Biochemist: The target is a bacterial type II restriction endonuclease, and the binder is a nanobody.

Target sequence: MSSHTSSFGSFIAKNGFLNEKEVAQKFNNYLNDKDAQAWLIIMGYNLNKIEHVKASVLSGYKADINVIIQIKLKQALDSENLQVKLVSNQKGFNQIDKRKLKSYQEMWNIPPNIYQLLAYFIGELKPTRKDIKYPNKRMLINEFSHTEQQELLTWLNDNKMLIVSDILKGRGEFCAEWVLVIQKIDFNMKWALKNINEVMQHYFDDGSVEISKKGSLRIGKITIQRKGGDNGRESANMLQFKIDPTELLG

Starting nanobody sequence: EVQLVESGGGLVQPGGSLRLSCAASGFTFSYYRMYWVRQAPGKGLEWVATIKPDGSSTYYVDSVKGRFTISRDNAKKSLYLQMNSLRAEDTAVYYCARGPGSVVGPGDGYDPFAYRGQGTLVTVSS

Predicted starting complex, target first:
């Protein structure tokens, strides 16, 4: 057994993927990291004027960002709110926000009739119909009546700007200011750093609101679906928003 | 086309005040972090102040903190710099600047102030 395997295994076994902690460490070690130097410069900092950088990961299911970068200048402390999206493939949708329906109801004052439709969509309410794809579990949007579909699409269309702003940027002190997408495939790394307003404009797109071919919802380039992967457990009764972050790479 | 046009420079005595303005066009002004930068005679470009897109936060180089105030009016697509208690070392050409919209890397040579106007001269002299 050689040290090659042990050292390589330790480095790769950590996660086989780049994580937010590693991004924070790149900022914390910016003097030796060309990418972090570039990101700080793009954010408007002169590297020679920086005394100290402290980047911290915000862990939390409700944070609108996942990295805060504090930049100590001689007589000032600046802060940058960064949403990091890490990808390991050429294309693919990533979750950007996922909450129980009640949380969104409180955020957007979802009317009771719309709430009920969304509750069937995520499986919070169990349908009794047998003529649907997932009997006794949930409904797809295209399985609602035409009138119900139109009520939902109208509500979504009337609220799309608020929804997109809340799920991409957020509100308050920890709203996102930047989005950093890092794509790492084998040994190749690419990144894109964009301001949050251009990101919102990109995914809002033409502002269309539609029912997807798979019976979910879409605002522009944002998909709205039930959280998958846990077979109808209560933890799967969440509304999930997803984007393809690789679109920001060009 | 991104266009930034600075105005309001001039000759002033030490301790005096000036207000610089910048008119922006050719892009959605409210989307971008904006900057004032300056270039003193024979020197490189120096960052002076930053303001976030919604005006919520401002940042200053130490030498102007407490004396200069950056502000913006997104409805008028305008950026301002109120300069008080001016000193001889504030003599420079002042530029309104916008950062890049997006940057893809890795690469070399990133310029956060790539979009600038032609500048307005501020001379502080006894």
């Amino acid at each position: 057994m050689s040290s090659h395997t042990s050292s390589f295994g330790s480095f790769i076994a950590k996660n086989g993927f780049l994580n937010e902690k590693e991004v924070a460490q790149k900022f914390n070690n910016y003097l030796n990291d060309k990418d972090a130097q570039a990101w700080l410069i793009i954010m408007g900092y002169n590297l020679n004027k920086i005394e100290h950088v402290k980047a911290s990961v915000l862990s939390g299911y409700k944070a609108d960002i996942n990295v805060i970068i504090q930049i100590k200048l001689k007589q000032a402390l600046d802060s940058e709110n960064l949403q990091v999206k890490l990808v390991s493939n050429q294309k693919g949708f990533n979750q950007i926000d996922k909450r129980k329906l009640k949380s969104y109801q409180e955020m957007w004052n979802i009317p009771p009739n719309i709430y009920q439709l969304l509750a069937y969509f995520i499986g919070e309410l169990k349908p009794t119909r047998k003529d649907i794809k997932y009997p006794n579990k949930r409904m797809l949007i295209n399985e609602f009546s035409h009138t119900e579909q139109q009520e939902l699409l109208t509500w979504l269309n009337d609220n799309k700007m608020l929804i997109v702003s809340d799920i991409l940027k957020g509100r308050g002190e920890f709203c996102a200011e930047w989005v950093l997408v890092i794509q790492k495939i084998d040994f190749n790394m690419k990144w894109a750093l964009k301001n949050i307003n251009e990101v919102m404009q990109h995914y809002f797109d033409d502002g269309s609101v539609e029912i997807s071919k798979k019976g979910s919802l879409r605002i522009g380039k944002i998909t709205i679906q039930r959280k998958g992967g846990d077979n109808g457990r209560e933890s799967a009764n969440m509304l999930q928003f997803k984007i393809d972050p690789t679109e920001l790479l060009g | 086309e991104v266009q930034l046009v600075e105005s309001g420079g001039g000759l002033v005595q030490p301790g005096g005040s000036l207000r610089l303005s910048c008119a922006a066009s050719g892009f959605t002004f409210s989307y971008y972090r904006m900057y004032w930068v300056r270039q003193a005679p024979g020197k490189g470009l120096e960052w002076v102040a930053t303001i976030k897109p919604d005006g919520s936060s401002t940042y200053y180089v130490d030498s102007v903190k407490g004396r200069f105030t950056i502000s913006r009016d997104n409805a008028k697509k305008s950026l301002y710099l109120q300069m008080n208690s001016l000193r001889a070392e504030d003599t420079a050409v002042y530029y309104c600047a916008r950062g890049p919209g997006s940057v893809v890397g890795p690469g070399d040579g990133y310029d956060p102030f790539a979009y600038r106007g032609q500048g307005t001269l501020v001379t502080v002299s006894s």

Structural biologist: Every structure and effect we discuss is predicted, and none comes from measurement.

Biochemist: Numbering sequentially along each chain, the first step changes the binder's glycine 101 to asparagine, in CDR3. Does it gain affinity?

Structural biologist: No, predicted affinity falls. Gly101 grazes the target's Lys194, Asn195 and Glu198, whereas Asn101 only brushes Glu198. The loop may need glycine's flexibility here, so Gly101 stays.

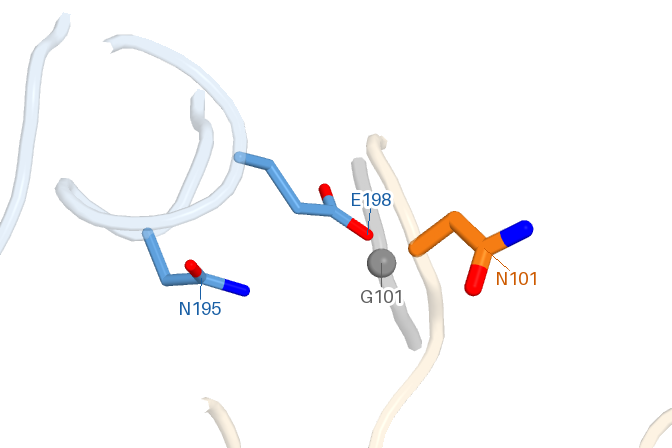
Glycine 101 to asparagine, with the old side chain gray, the new one orange, and target residues Asn195 and Glu198 blue. These views use one predicted model apiece and draw its polar contacts as dashes; the text follows the consensus of the predictions, so the two can differ.

Biochemist: Would lysine 52 to serine, in CDR2, hurt how the binder sticks?

Structural biologist: Yes, it's predicted to hurt badly. Lys52 forms a salt bridge with target Glu177 and a hydrogen bond to the backbone of target Ser79. With serine, the binder cannot be placed reliably, presumably because a short, neutral side chain lacks the reach and charge for those contacts. Lysine stays.

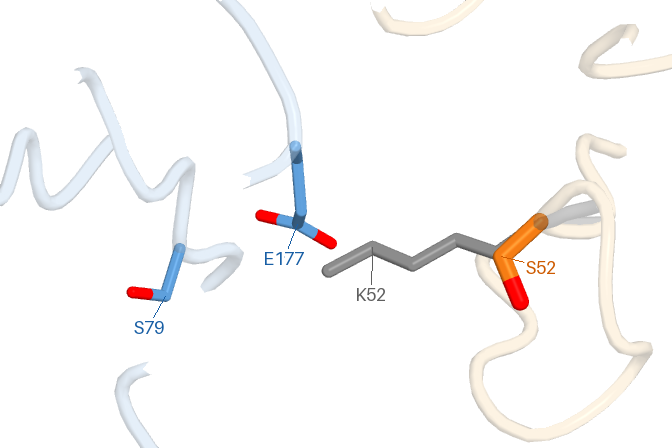
Lysine 52 to serine, overlaid on the earlier design's pose, with target Ser79 and Glu177.

Biochemist: For glycine 99 to glutamate, in CDR3, which way does binding move?

Structural biologist: Sharply upward, in the prediction. Gly99 has no stable contact, while Glu99 hydrogen-bonds to target Asn195. Binder Tyr35 loses its contact with target Gly44, and Lys52 its bond to target Ser79. A carboxylate is a good acceptor for an asparagine amide, which may outweigh those losses. This variant becomes the parent sequence, on which the next replacement is made.

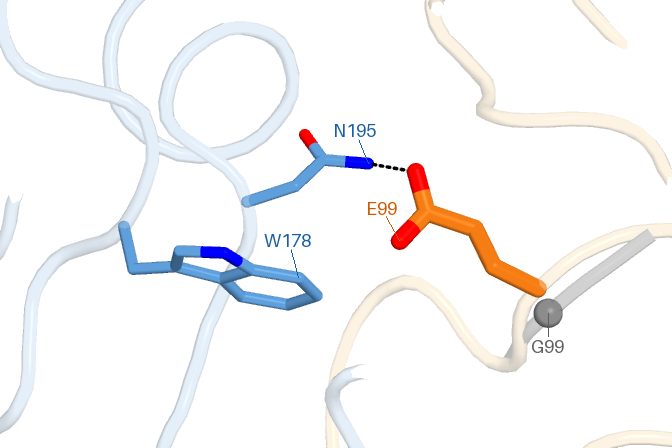
Glycine 99 to glutamate, with target Trp178 and Asn195.

Biochemist: Is serine 56 to arginine, in CDR2, a gain-of-affinity replacement?

Structural biologist: Yes, predicted affinity improves. Neither residue makes a lasting contact with the target, so direct contacts don't explain it. Nearby Lys52 does regain its hydrogen bond to the backbone of target Ser79, suggesting an indirect effect. Arg56 joins the parent sequence.

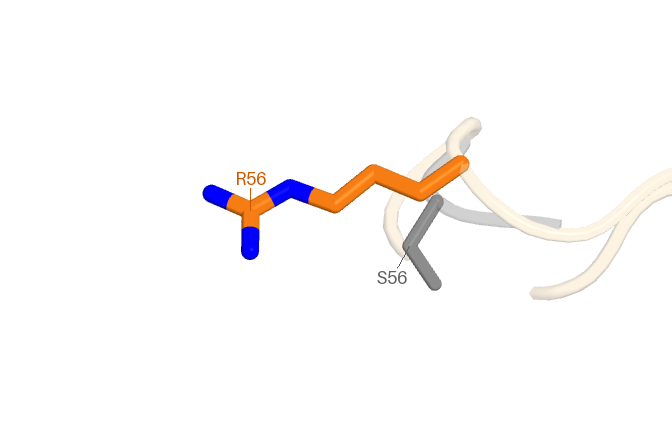
Serine 56 to arginine, with no target residue close enough to draw.

Biochemist: Would tyrosine 59 to leucine, also in CDR2, hurt binding?

Structural biologist: No, it's predicted to help, actually. Tyr59 rests against target Asp78, and Leu59 keeps that contact while adding target Leu73. A branched aliphatic side chain plausibly suits that hydrophobic neighbor better. Binder Glu99 also settles against target Asn195. Leu59 is carried forward.

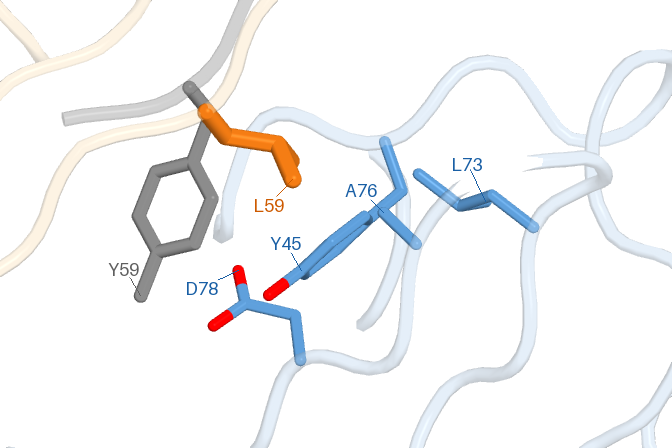
Tyrosine 59 to leucine, with target Tyr45, Leu73, Ala76 and Asp78.

Biochemist: In which direction does valine 104 to phenylalanine, in CDR3, shift binding?

Structural biologist: Neither: computed binding is about the same. Val104 skims the target's Trp191, Ala192 and Leu249, while the larger ring lies against Ala192, Lys194, Leu249 and Gly250. Binder Ser102 gains a hydrogen bond to target Lys194, and binder Pro106 meets target Lys190. The extra contact brings no evident benefit, so the parent sequence keeps valine.

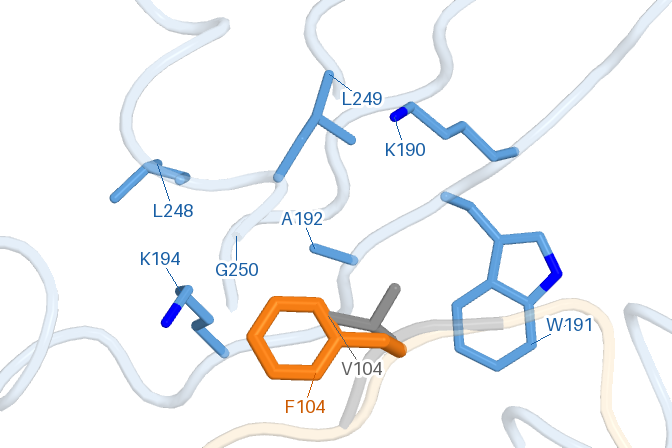
Valine 104 to phenylalanine, with target Lys190, Trp191, Ala192, Lys194, Leu248, Leu249 and Gly250.

Biochemist: Does tyrosine 31 to serine, in CDR1, raise affinity?

Structural biologist: No, predicted affinity is essentially unchanged. Both residues hydrogen-bond through their backbone to target Asn195 and Asn197 and sit against Asn197. Serine gives up the contact with target Gln201, which seems to matter little. Tyr31 stays.

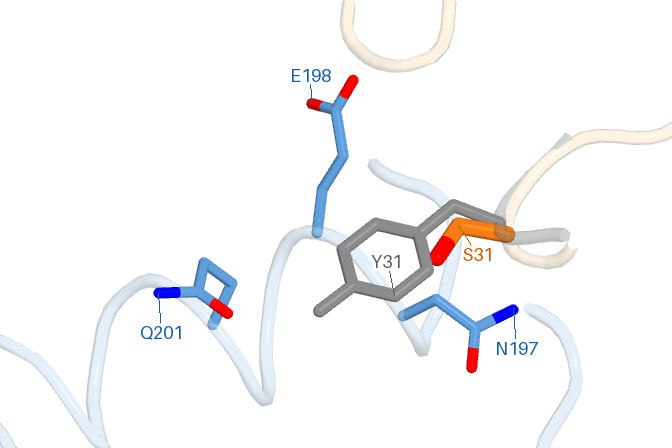
Tyrosine 31 to serine, with target Asn197, Glu198 and Gln201.

Biochemist: The next step is glycine 105 to alanine, in CDR3. Would that hurt?

Structural biologist: Yes, a large loss of binding is predicted. Alanine keeps glycine's backbone-to-backbone hydrogen bond with target Trp191 and now presses against that residue, as does binder Pro106. Meanwhile, binder Tyr110 leaves target Ala38 and Trp191 for Ile41. I infer that even a methyl group disturbs how the loop sits. Glycine is retained.

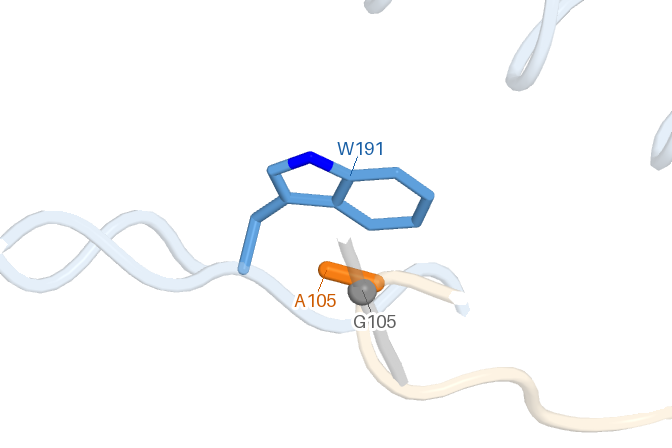
Glycine 105 to alanine, with target Trp191.

Biochemist: For tyrosine 31 to phenylalanine, does binding go up or down?

Structural biologist: No real change is predicted. Phe31 preserves the backbone bonds to target Asn195 and Asn197 and the packing against Asn197 and Gln201. The tyrosine hydroxyl looks dispensable, and the parent sequence stands.

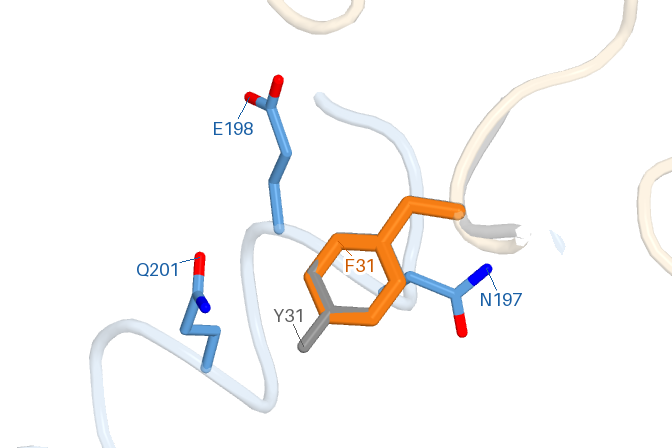
Tyrosine 31 to phenylalanine, with target Asn197, Glu198 and Gln201.

Biochemist: Is tyrosine 31 to histidine a gain in affinity?

Structural biologist: No, modelled affinity stays about level. Like serine, histidine loses target Gln201 but keeps the Asn197 contact and the backbone bonds. This position appears to work mainly through its main chain, which all these residues share. Tyr31 remains.

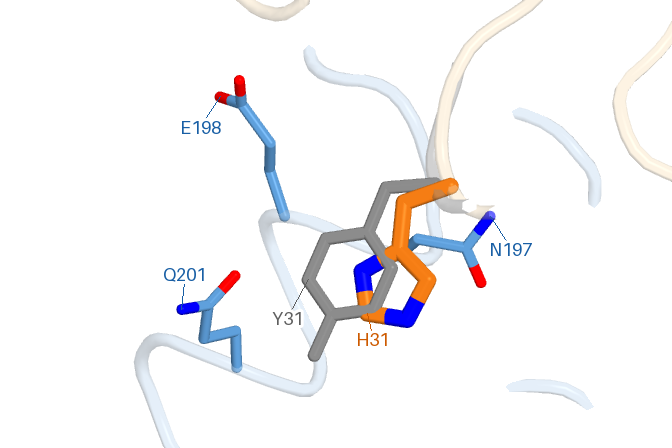
Tyrosine 31 to histidine, with target Asn197, Glu198 and Gln201.

Biochemist: Would glycine 105 to arginine weaken the binder's hold?

Structural biologist: Yes, it's predicted to weaken it greatly. Arg105 keeps the backbone bond to target Trp191, leans on that residue and adds a salt bridge with target Asp35. But the binder's Pro106 and Tyr110 change contacts as they do with alanine, and its Val103 loses touch with Trp191. The new charge pair apparently cannot pay for that rearrangement, so glycine stays.

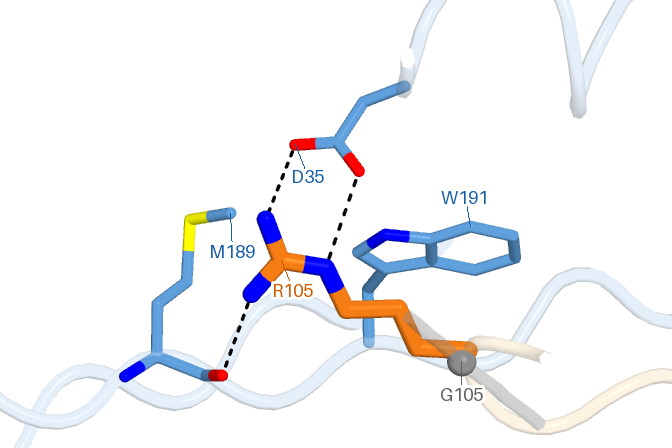
Glycine 105 to arginine, with target Asp35, Met189 and Trp191.

Biochemist: Which way does binding go with glycine 105 to glutamine?

Structural biologist: Downward: predicted binding deteriorates. Gln105 keeps the backbone bond, adds another hydrogen bond to the backbone of target Trp191 and, along with binder Pro106, packs against that residue. Binder Val103 loses Trp191, and Tyr110 loses both Trp191 and target Ala38. Disturbed loop packing is again the likely cause, though the contacts don't explain why glutamine costs less than alanine. The replacement is dropped.

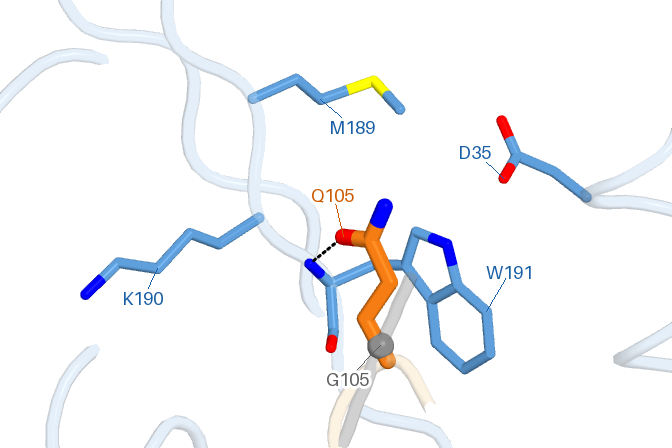
Glycine 105 to glutamine, with target Asp35, Met189, Lys190 and Trp191.

Biochemist: Does tyrosine 110 to glutamine, in CDR3, improve affinity?

Structural biologist: No, expected affinity is much the same. Gln110 still lies against target Ala38 and Ile42, but loses tyrosine's contact with Trp191. So losing that contact alone probably doesn't account for the results at binder position 105. The parent sequence keeps Tyr110.

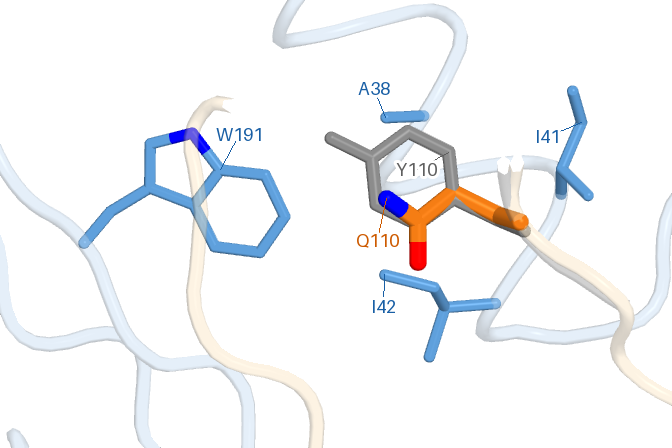
Tyrosine 110 to glutamine, with target Ala38, Ile41, Ile42 and Trp191.

Biochemist: Would valine 104 to threonine hurt binding?

Structural biologist: No, the prediction shows no real effect. Threonine is shaped like valine and makes the same glancing contacts with target Trp191, Ala192 and Leu249. Binder Lys52 loses a salt bridge to target Glu80 that the parent sequence has, at no apparent cost. Valine stays.

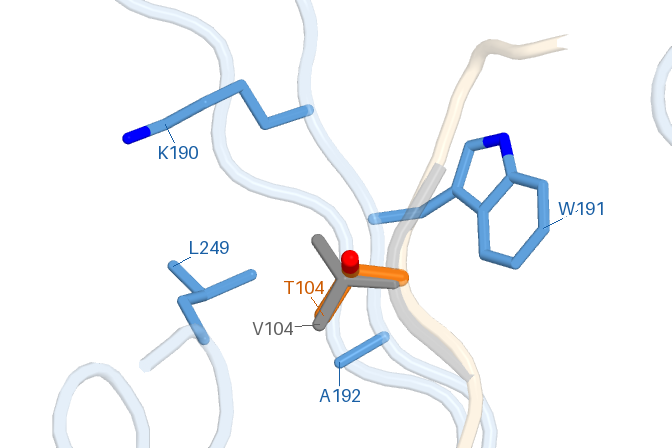
Valine 104 to threonine, with target Lys190, Trp191, Ala192 and Leu249.

Biochemist: Which design comes out best overall?

Structural biologist: The one combining glycine 99 to glutamate, serine 56 to arginine and tyrosine 59 to leucine. It is predicted to bind far better than the start, and its interface is modelled with confidence.

Final sequence: EVQLVESGGGLVQPGGSLRLSCAASGFTFSYYRMYWVRQAPGKGLEWVATIKPDGRSTLYVDSVKGRFTISRDNAKKSLYLQMNSLRAEDTAVYYCAREPGSVVGPGDGYDPFAYRGQGTLVTVSS

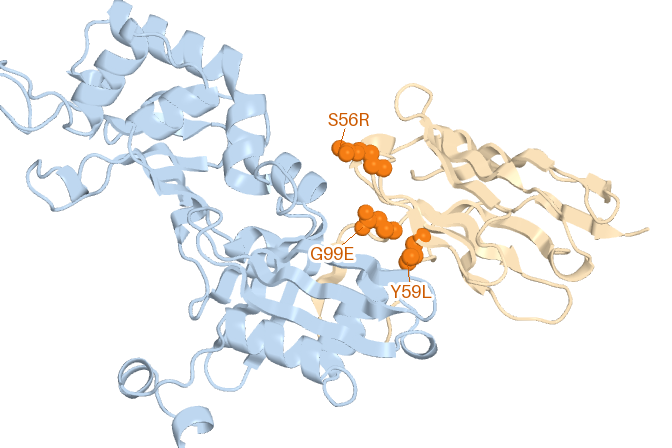
The whole final complex, with the target pale blue, the binder pale orange and the side chains that differ from the start as orange spheres.

Biochemist: So what does this target want from a binder?

Structural biologist: The predictions favor a CDR3 that pairs with a target strand, backbone to backbone: binder Gly101, Val103 and Gly105 with target Asn195, Leu193 and Trp191, respectively. Beside that pairing, the binder's Val103, Tyr110 and Pro112 cover a hydrophobic patch formed by target Ala38, Ile41, Ile42 and Trp191.

Among the binder's side chains, they favor a long, positive lysine at 52 facing target Glu177, a hydrogen-bond acceptor like glutamate at 99 facing Asn195, and a hydrophobic leucine at 59 facing Leu73. Arginine at 56 is favored too, for unclear reasons. Binder Tyr32 and Arg33 make polar contacts with target Glu198 and Glu80, though no step tests their importance.

Binder positions 31, 104 and 110 tolerate the replacements tried without benefiting. The predictions argue against trading Lys52 for a short, neutral residue, putting asparagine at 101, or giving Gly105 a side chain, even one that adds contacts.